# Mutating a nanobody against ribosomal protein bL17

The target was large ribosomal subunit protein bL17 from Sulfurihydrogenibium sp.

Target sequence: MRHRVKTKSFHRKKEQREALFINLAKSLILNGKVETTLPKAKALRSFVEKLVTLAKEDTIHSKRLVAQRLKDQKVAKKLYTEIAPLFKERNGGYTRIYKLENRRIGDGGEKALIEFVEYPS

Starting nanobody, numbered sequentially rather than by an antibody scheme: QLQLQESGPGLVKPSETLSLTCTVSGGSVSDRNYAWGWIRQPPGKGLEWIGHIIVGYSPYYNPSLENRVTISVDTSKNQFSLKLSSVTAADTAVYYCARRRRGKMGPGGPFYRGQGTLVTVSS

Predicted structure:
Amino acid sequence: MRHRVKTKSFHRKKEQREALFINLAKSLILNGKVETTLPKAKALRSFVEKLVTLAKEDTIHSKRLVAQRLKDQKVAKKLYTEIAPLFKERNGGYTRIYKLENRRIGDGGEKALIEFVEYPS
Amino acid sequence: QLQLQESGPGLVKPSETLSLTCTVSGGSVSDRNYAWGWIRQPPGKGLEWIGHIIVGYSPYYNPSLENRVTISVDTSKNQFSLKLSSVTAADTAVYYCARRRRGKMGPGGPFYRGQGTLVTVSS
């Protein structure tokens, strides 16, 4: 009775949240910026900046790890071939977060923009 | 052609607020492709970014200054401003207003700046 139904529901909900977060991170990489809630923007900063640091190592292992974390080879390739090289002389601070002005509380929380400080034209 | 002109007092007393305005011509402070910001150069030192604003978003400040700095924009006058509170002699510098394109805001990246204005903090 209590065994799989409740546990499976929690597990599926967690998987959905993780998938949505990875898609948001891929959108940031593909477009250079994304608007989301402030808490998600802060989480994206931590996640994506670690990936940029990893991609800067420019090894077979680091590239494989980036692709594994993003669950996407094409997006990972953009990160380590086009984006990470722009930051080779910089340690951290690859993105910036800006709060949207005049946010209404009922509009899904505080909205923010996260973007790369350097991005390919 | 873009022109940036700093204005404001050149002498500020310690503990008071430094206040500068940048008047923009040949461009619009409302253009969200750009960040509008302030730089200073203390005597004998390199350039230090103070912060910037993109219209529609809250300002971004250098963490070393963020509790003393306010950057704001007046779109009706096509101006943006700097206020730096509780100044000391260490805040004596040439202050420049500047424009940077979003996505090209790394160190050594291109920017347009005004001629600059010397602000001296002195009794």

All effects on binding described here, like the structures behind them, were computed predictions rather than laboratory measurements.

## S58F/K104R

The first variant, S58F/K104R, was predicted to help binding. In the binder's CDR2, S58 had made two hydrogen bonds to the backbone of target K99. F58 kept the backbone-to-backbone bond and traded the other for packing against target K99, L100 and E101, a stretch that probably suited a broad ring.

In CDR3, K104 had only grazed the target, whereas R104 formed a backbone hydrogen bond with target V117 and also bonded to S121. Either mutation could have supplied the gain, and both were carried forward into the parent sequence.

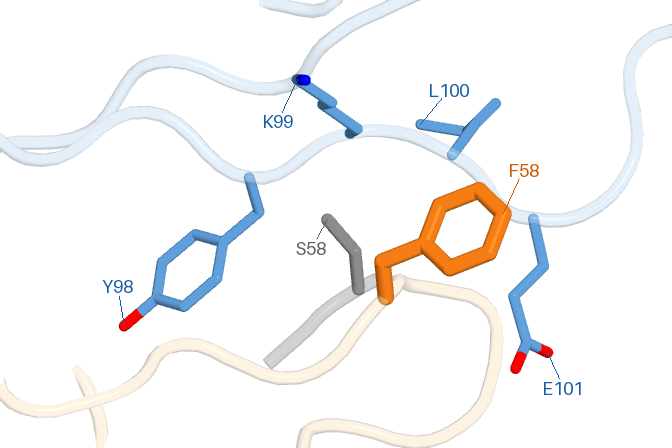
S58F beside target Y98, K99, L100 and E101, with the old side chain gray, the new one orange and target residues blue. Each close-up shows one of several predicted models, with close polar atoms joined by dashes; the text goes by what most predictions agree on, which may be fewer bonds.

## Y57D/R102E

Status of Y57D/R102E: predicted affinity fell far below that of the parent sequence. Binder Y57 had hydrogen-bonded to target E35 and rested against Y98, K99, L100 and L113, while binder R102 had formed a salt bridge with target E115. The variant could not be placed reliably. Both mutations put a negative charge where a target glutamate had been a partner, making repulsion a plausible cause.

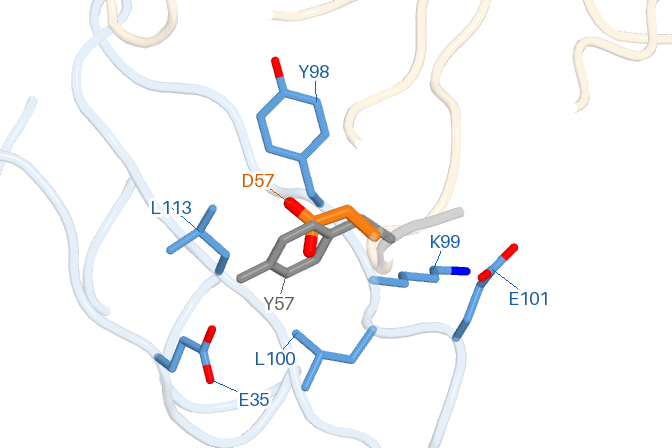
Y57D laid onto the parent pose, near target E35, Y98, L100 and L113.

## Y60N/G103T

The sequence containing Y60N/G103T was predicted to bind much more loosely. Binder Y60 had lain against target R96 and Y98. The smaller N60 kept the Y98 contact and bonded to the backbone of target I97, but lost R96. T103 lacked glycine's backbone hydrogen bond with target Y119 and only brushed the surface.

Binder Y57 also lost its bond to target E35, and binder R104 its bonds to target V117 and S121. The disturbance thus reached both loops, and the parent sequence was kept.

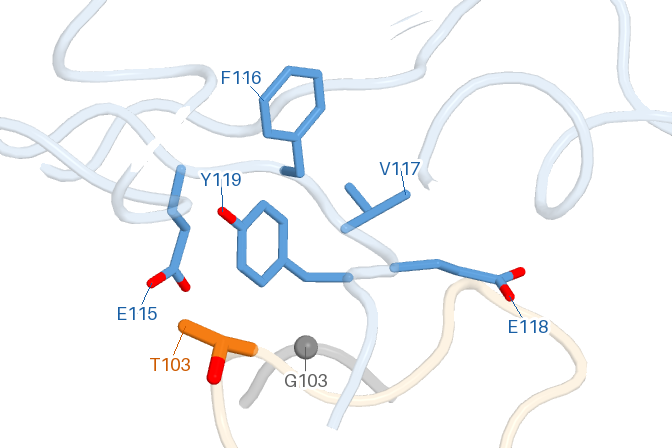
G103T beside target residues E115 through Y119.

## Y60Q/M105L

The Y60Q/M105L variant showed reduced binding in the prediction. Binder Q60 still met target R96 and Y98 and added a hydrogen bond to the I97 backbone. L105, like methionine, paired its backbone with target V117. These contacts did not explain the decline.

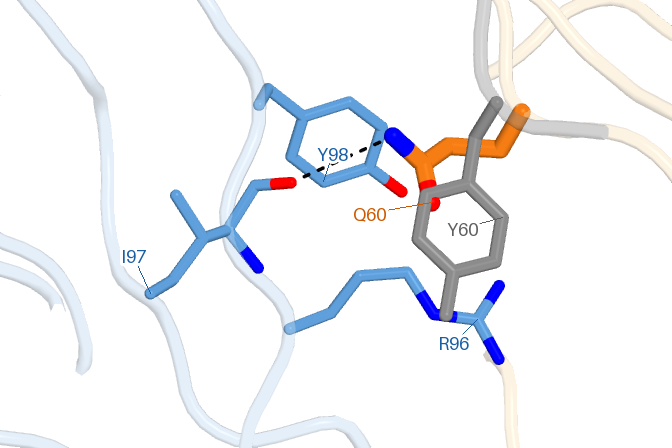
Y60Q with target R96, I97 and Y98.

## I54G/R104N

When I54G/R104N was introduced, the prediction was much looser binding, with no dependable pose. Glycine removed the binder side chain that had leaned on target Y98 and may have made CDR2 more flexible. Asparagine shortened the residue that had bonded to target V117 and S121. Their effects could not be separated.

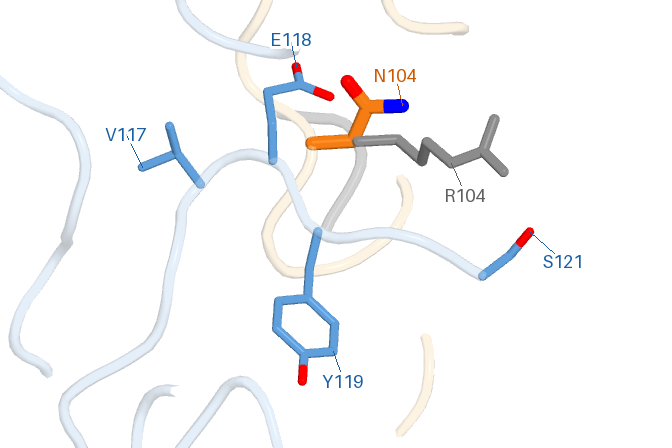
R104N overlaid on the parent pose, with target V117, E118, Y119 and S121.

## Y60D/G106Y

Next came Y60D/G106Y, which was predicted to hurt binding severely. The binder's placement became uncertain, leaving only the old contacts as a guide. Aspartate removed the ring that had covered target R96 and Y98. Tyrosine added bulk at a glycine whose backbone had bonded to target E118, possibly restricting the loop's shape.

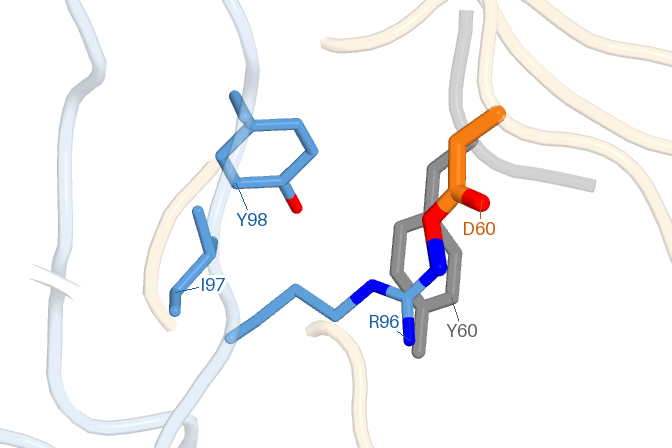
Y60D near target R96, I97 and Y98.

## M105H

Status of M105H: computed affinity dropped sharply relative to the parent sequence. Binder H105 lost the backbone hydrogen bond with target V117 and scarcely reached V117 or E118. Binder R104 lost its bonds to target V117 and S121, and binder P107 came away from target R90. A rigid, polar ring apparently fitted poorly in place of flexible methionine and unsettled the surrounding loop. New packing of binder R102 against target K33 and E115 did not compensate.

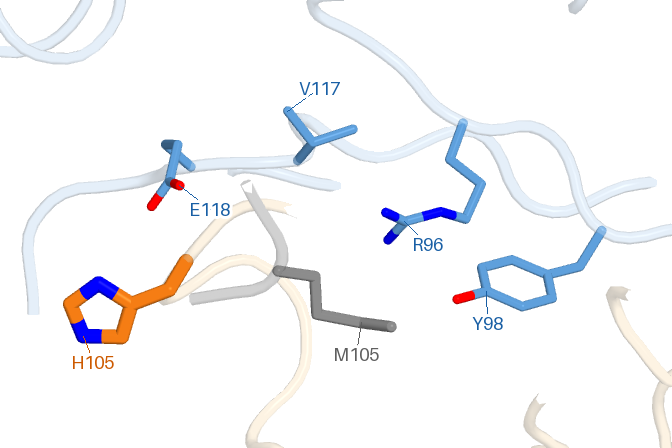
M105H with target R96, Y98, V117 and E118.

## F58S/Y60E

The sequence containing F58S/Y60E was modelled as binding far more loosely and gave no trustworthy pose. It removed two CDR2 rings, one from target K99 through E101 and the other from target R96 and Y98. Glutamate might in principle have paired with R96, but any such attraction seemed too little to replace the packing.

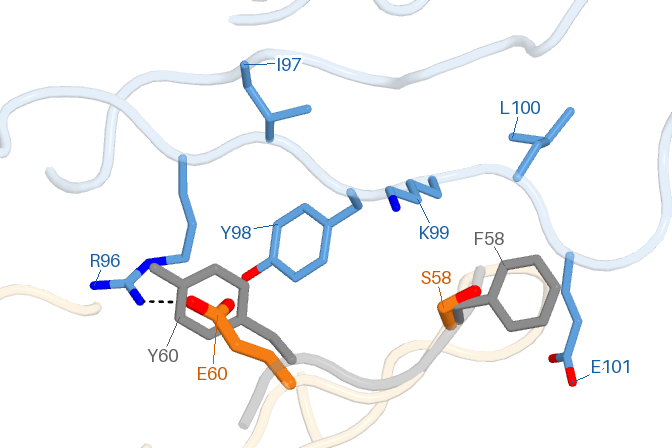
F58S/Y60E along target residues R96 through E101.

## G103W

The G103W variant showed weaker predicted binding. Tryptophan settled against target K33 and E115, but the backbone hydrogen bond that binder G103 had made with target Y119 disappeared. The added surface was apparently worth less than the backbone arrangement that glycine allowed.

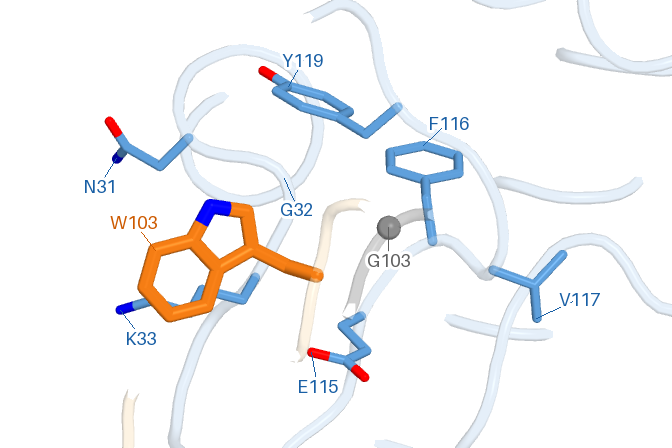
G103W among target residues including K33, E115 and Y119.

## G103V

Introducing G103V led to much looser predicted binding. Valine made only glancing contact with target K33 and Y119, and the Y119 backbone bond was again lost. Binder R104 and M105 also lost their backbone bonds with target V117, and R104 its bond to target S121.

Valine, like threonine, branches close to the backbone. That constraint, without tryptophan's compensating packing, may explain why it fared worse than the larger residue.

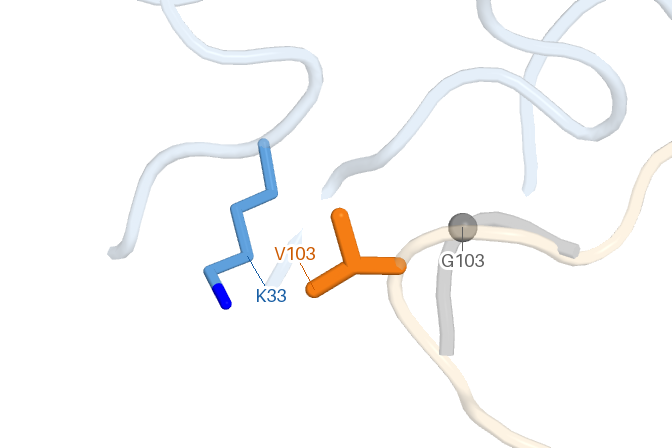
G103V near target K33, with the parent binder laid onto the new pose.

## M105L

M105L on its own was predicted to hurt binding. The binder's backbone bond with target V117 survived, so the contacts gave no clear reason, though an unbranched side chain may have fitted better. This mutation could have accounted for the earlier Y60Q/M105L decline, leaving the effect of Y60Q unresolved.

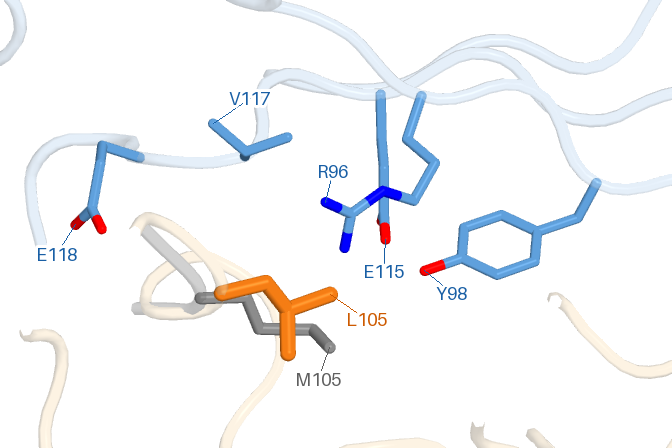
M105L with target R96, Y98, E115, V117 and E118.

## Y60W/R104I

Status of Y60W/R104I: predicted affinity was greatly diminished, and no reliable pose emerged. Tryptophan kept binder position 60 aromatic but may have been too large beside target R96 and Y98. Isoleucine put a branched, nonpolar residue where arginine had bonded to target V117 and S121. Either could have been responsible.

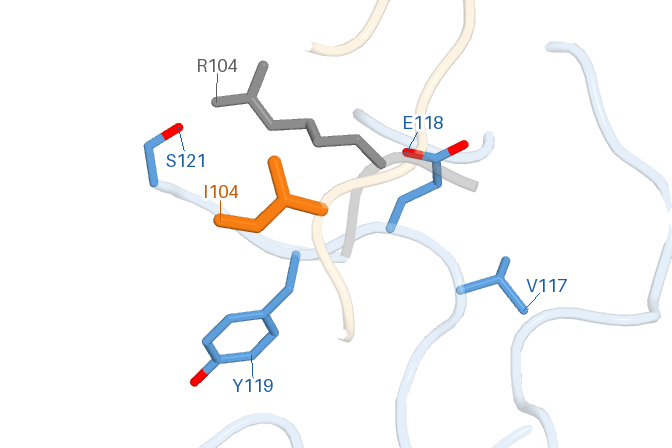
R104I beside target V117, E118, Y119 and S121.

## F58H/Y60L

The sequence containing F58H/Y60L bound more loosely in the prediction. Binder H58 kept the backbone bond with target K99 and contact with K99 and E101, but lost hydrophobic L100, consistent with its more polar ring. L60 still lay against target R96 and Y98. Farther away, binder R104 lost its backbone bond with target V117. The parent sequence remained S58F/K104R.

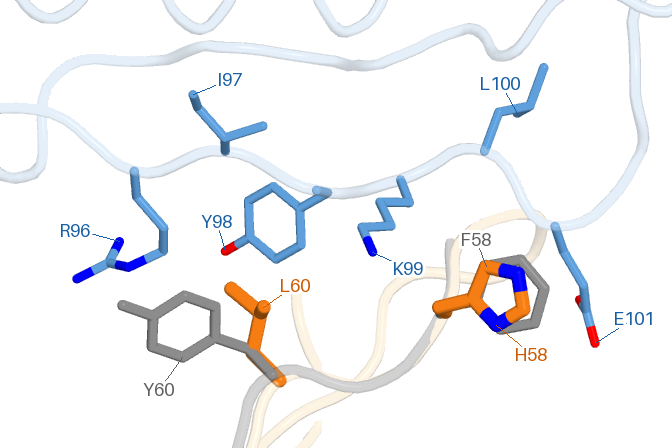
F58H/Y60L along target residues R96 through E101.

## Y60N/G106Q

The Y60N/G106Q variant showed greatly reduced binding in the prediction and could not be positioned with confidence. It replaced both the binder tyrosine against target R96 and Y98 and the glycine bonded to target E118. Lost packing and reduced backbone freedom were both possible causes.

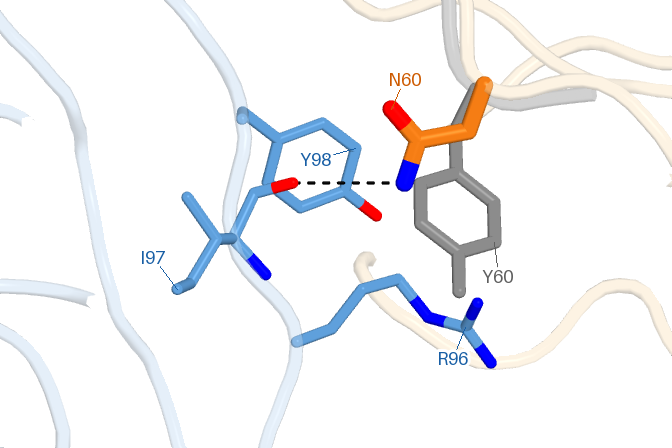
Y60N with target R96, I97 and Y98.

## I54F

When I54F was introduced, the prediction was tighter binding. Like isoleucine, binder F54 rested on target Y98, but its ring probably offered a better match to that aromatic side chain. In CDR3, R102 gained packing against target E115, and M105 against target V117, although binder H52 lost contact with target R96. The benefit may therefore have been partly indirect. I54F joined S58F/K104R in the parent sequence.

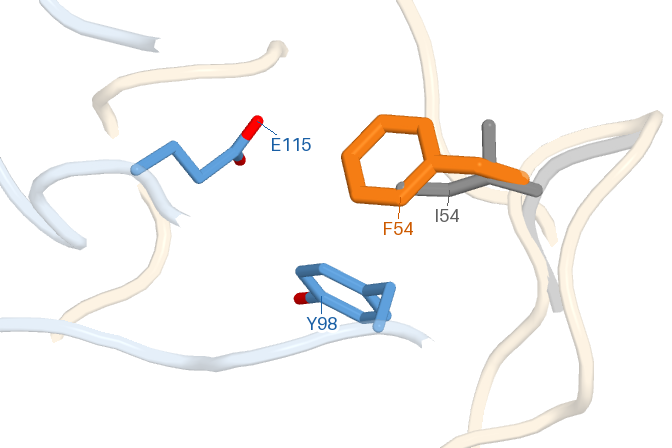
I54F with target Y98 and E115.

## F54M/R104D

The next pair, F54M/R104D, was predicted to hurt binding relative to the new parent sequence. Binder M54 still touched target Y98, and D104 kept the backbone bond with target V117, but its negative charge sat close to target E118.

The CDR3 packing gained with F54 disappeared, and binder R102 lay near the like-charged target K33, while binder H52 regained target R96. Repulsion, loss of the ring or both could have explained the result.

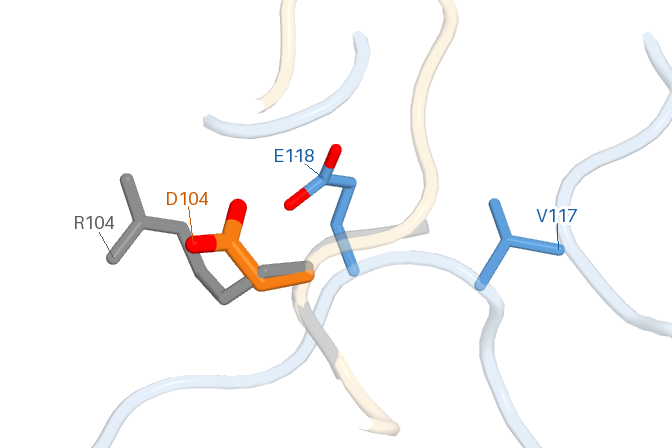
R104D beside target V117 and E118.

## R102Y/G103S

Status of R102Y/G103S: expected affinity fell steeply from that of the parent sequence, with no convincing pose. Binder R102 had lain against target K33 and E115 and formed a salt bridge with the latter, which neutral tyrosine could not reproduce. Serine may also have disturbed the backbone bond with target Y119, as other replacements of G103 had.

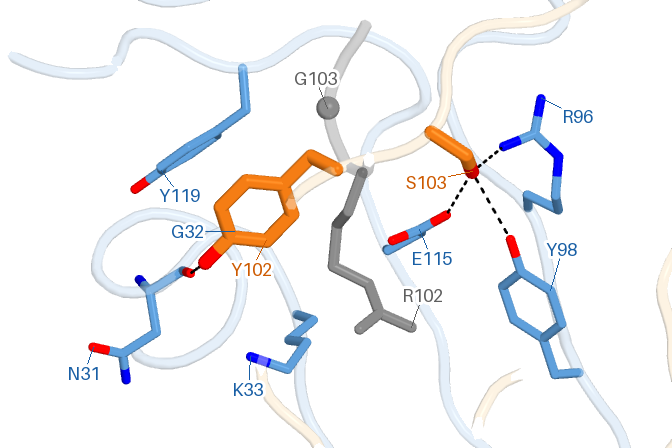
R102Y/G103S laid onto the parent pose, near target K33, E115 and Y119.

## G106D

The sequence containing G106D was predicted to bind far more loosely. Glycine's backbone hydrogen bond to target E118 gave way to a carboxylate near that same acidic residue. Binder R102 lost its salt bridge and packing with target E115, and binder P107 left target R90.

New contacts from binder F54 to target L113 and E115, and from binder Y57 to target E35, did not make up the loss. Repulsion or lost flexibility probably displaced CDR3, and the mutation was not kept.

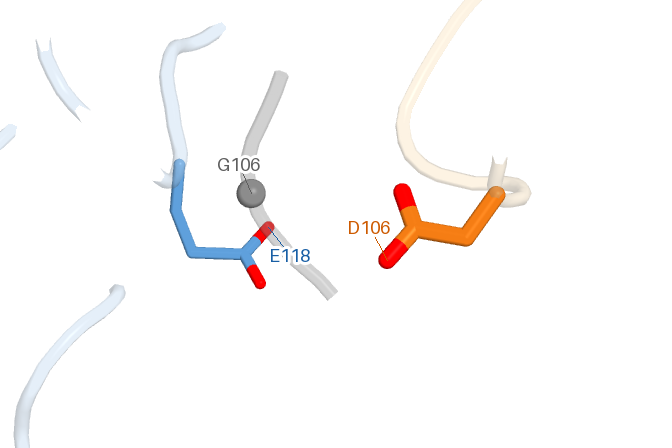
G106D near target E118, with the parent binder laid onto the new pose.

## The resulting design

The best design carried I54F/S58F/K104R: QLQLQESGPGLVKPSETLSLTCTVSGGSVSDRNYAWGWIRQPPGKGLEWIGHIFVGYFPYYNPSLENRVTISVDTSKNQFSLKLSSVTAADTAVYYCARRRRGRMGPGGPFYRGQGTLVTVSS

It was predicted to bind better than the starting nanobody, with moderate confidence in the modelled interface.

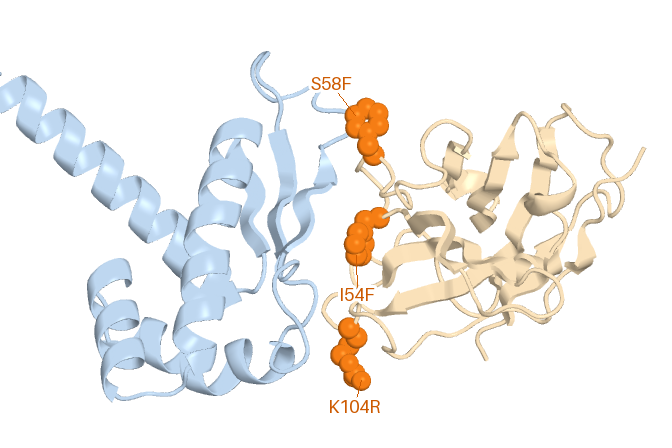
The whole final complex, with the target pale blue, the binder pale orange and the I54F/S58F/K104R side chains as orange spheres.

## What the predictions favored

In CDR2, the predictions favored aromatic side chains along target R96 through E101: F54 on Y98, F58 across K99 to E101, and Y60 on R96 and Y98. Binder Y57 added packing and a hydrogen bond to target E35, while the unmutated H52 and G56 bonded to target Y98 and E101, respectively. Among these positions, only 54 was changed alone. Every variant replacing Y57, F58 or Y60 fared worse, but each carried a second mutation.

In CDR3, they favored a backbone able to hydrogen-bond along target V117, E118 and Y119, with glycine at binder positions 103 and 106 and methionine rather than leucine or histidine at 105. Binder R102 supplied the salt bridge to target E115, R104 another backbone bond to target V117, and P107 a contact with target R90. Support for the two arginines came only from paired mutations.

The changes to avoid, by these predictions, were acidic residues near target E35, E115 or E118, removal of the CDR2 rings, and side chains in place of G103 or G106. Extra packing did not pay when it came at the cost of the CDR3 backbone bonds.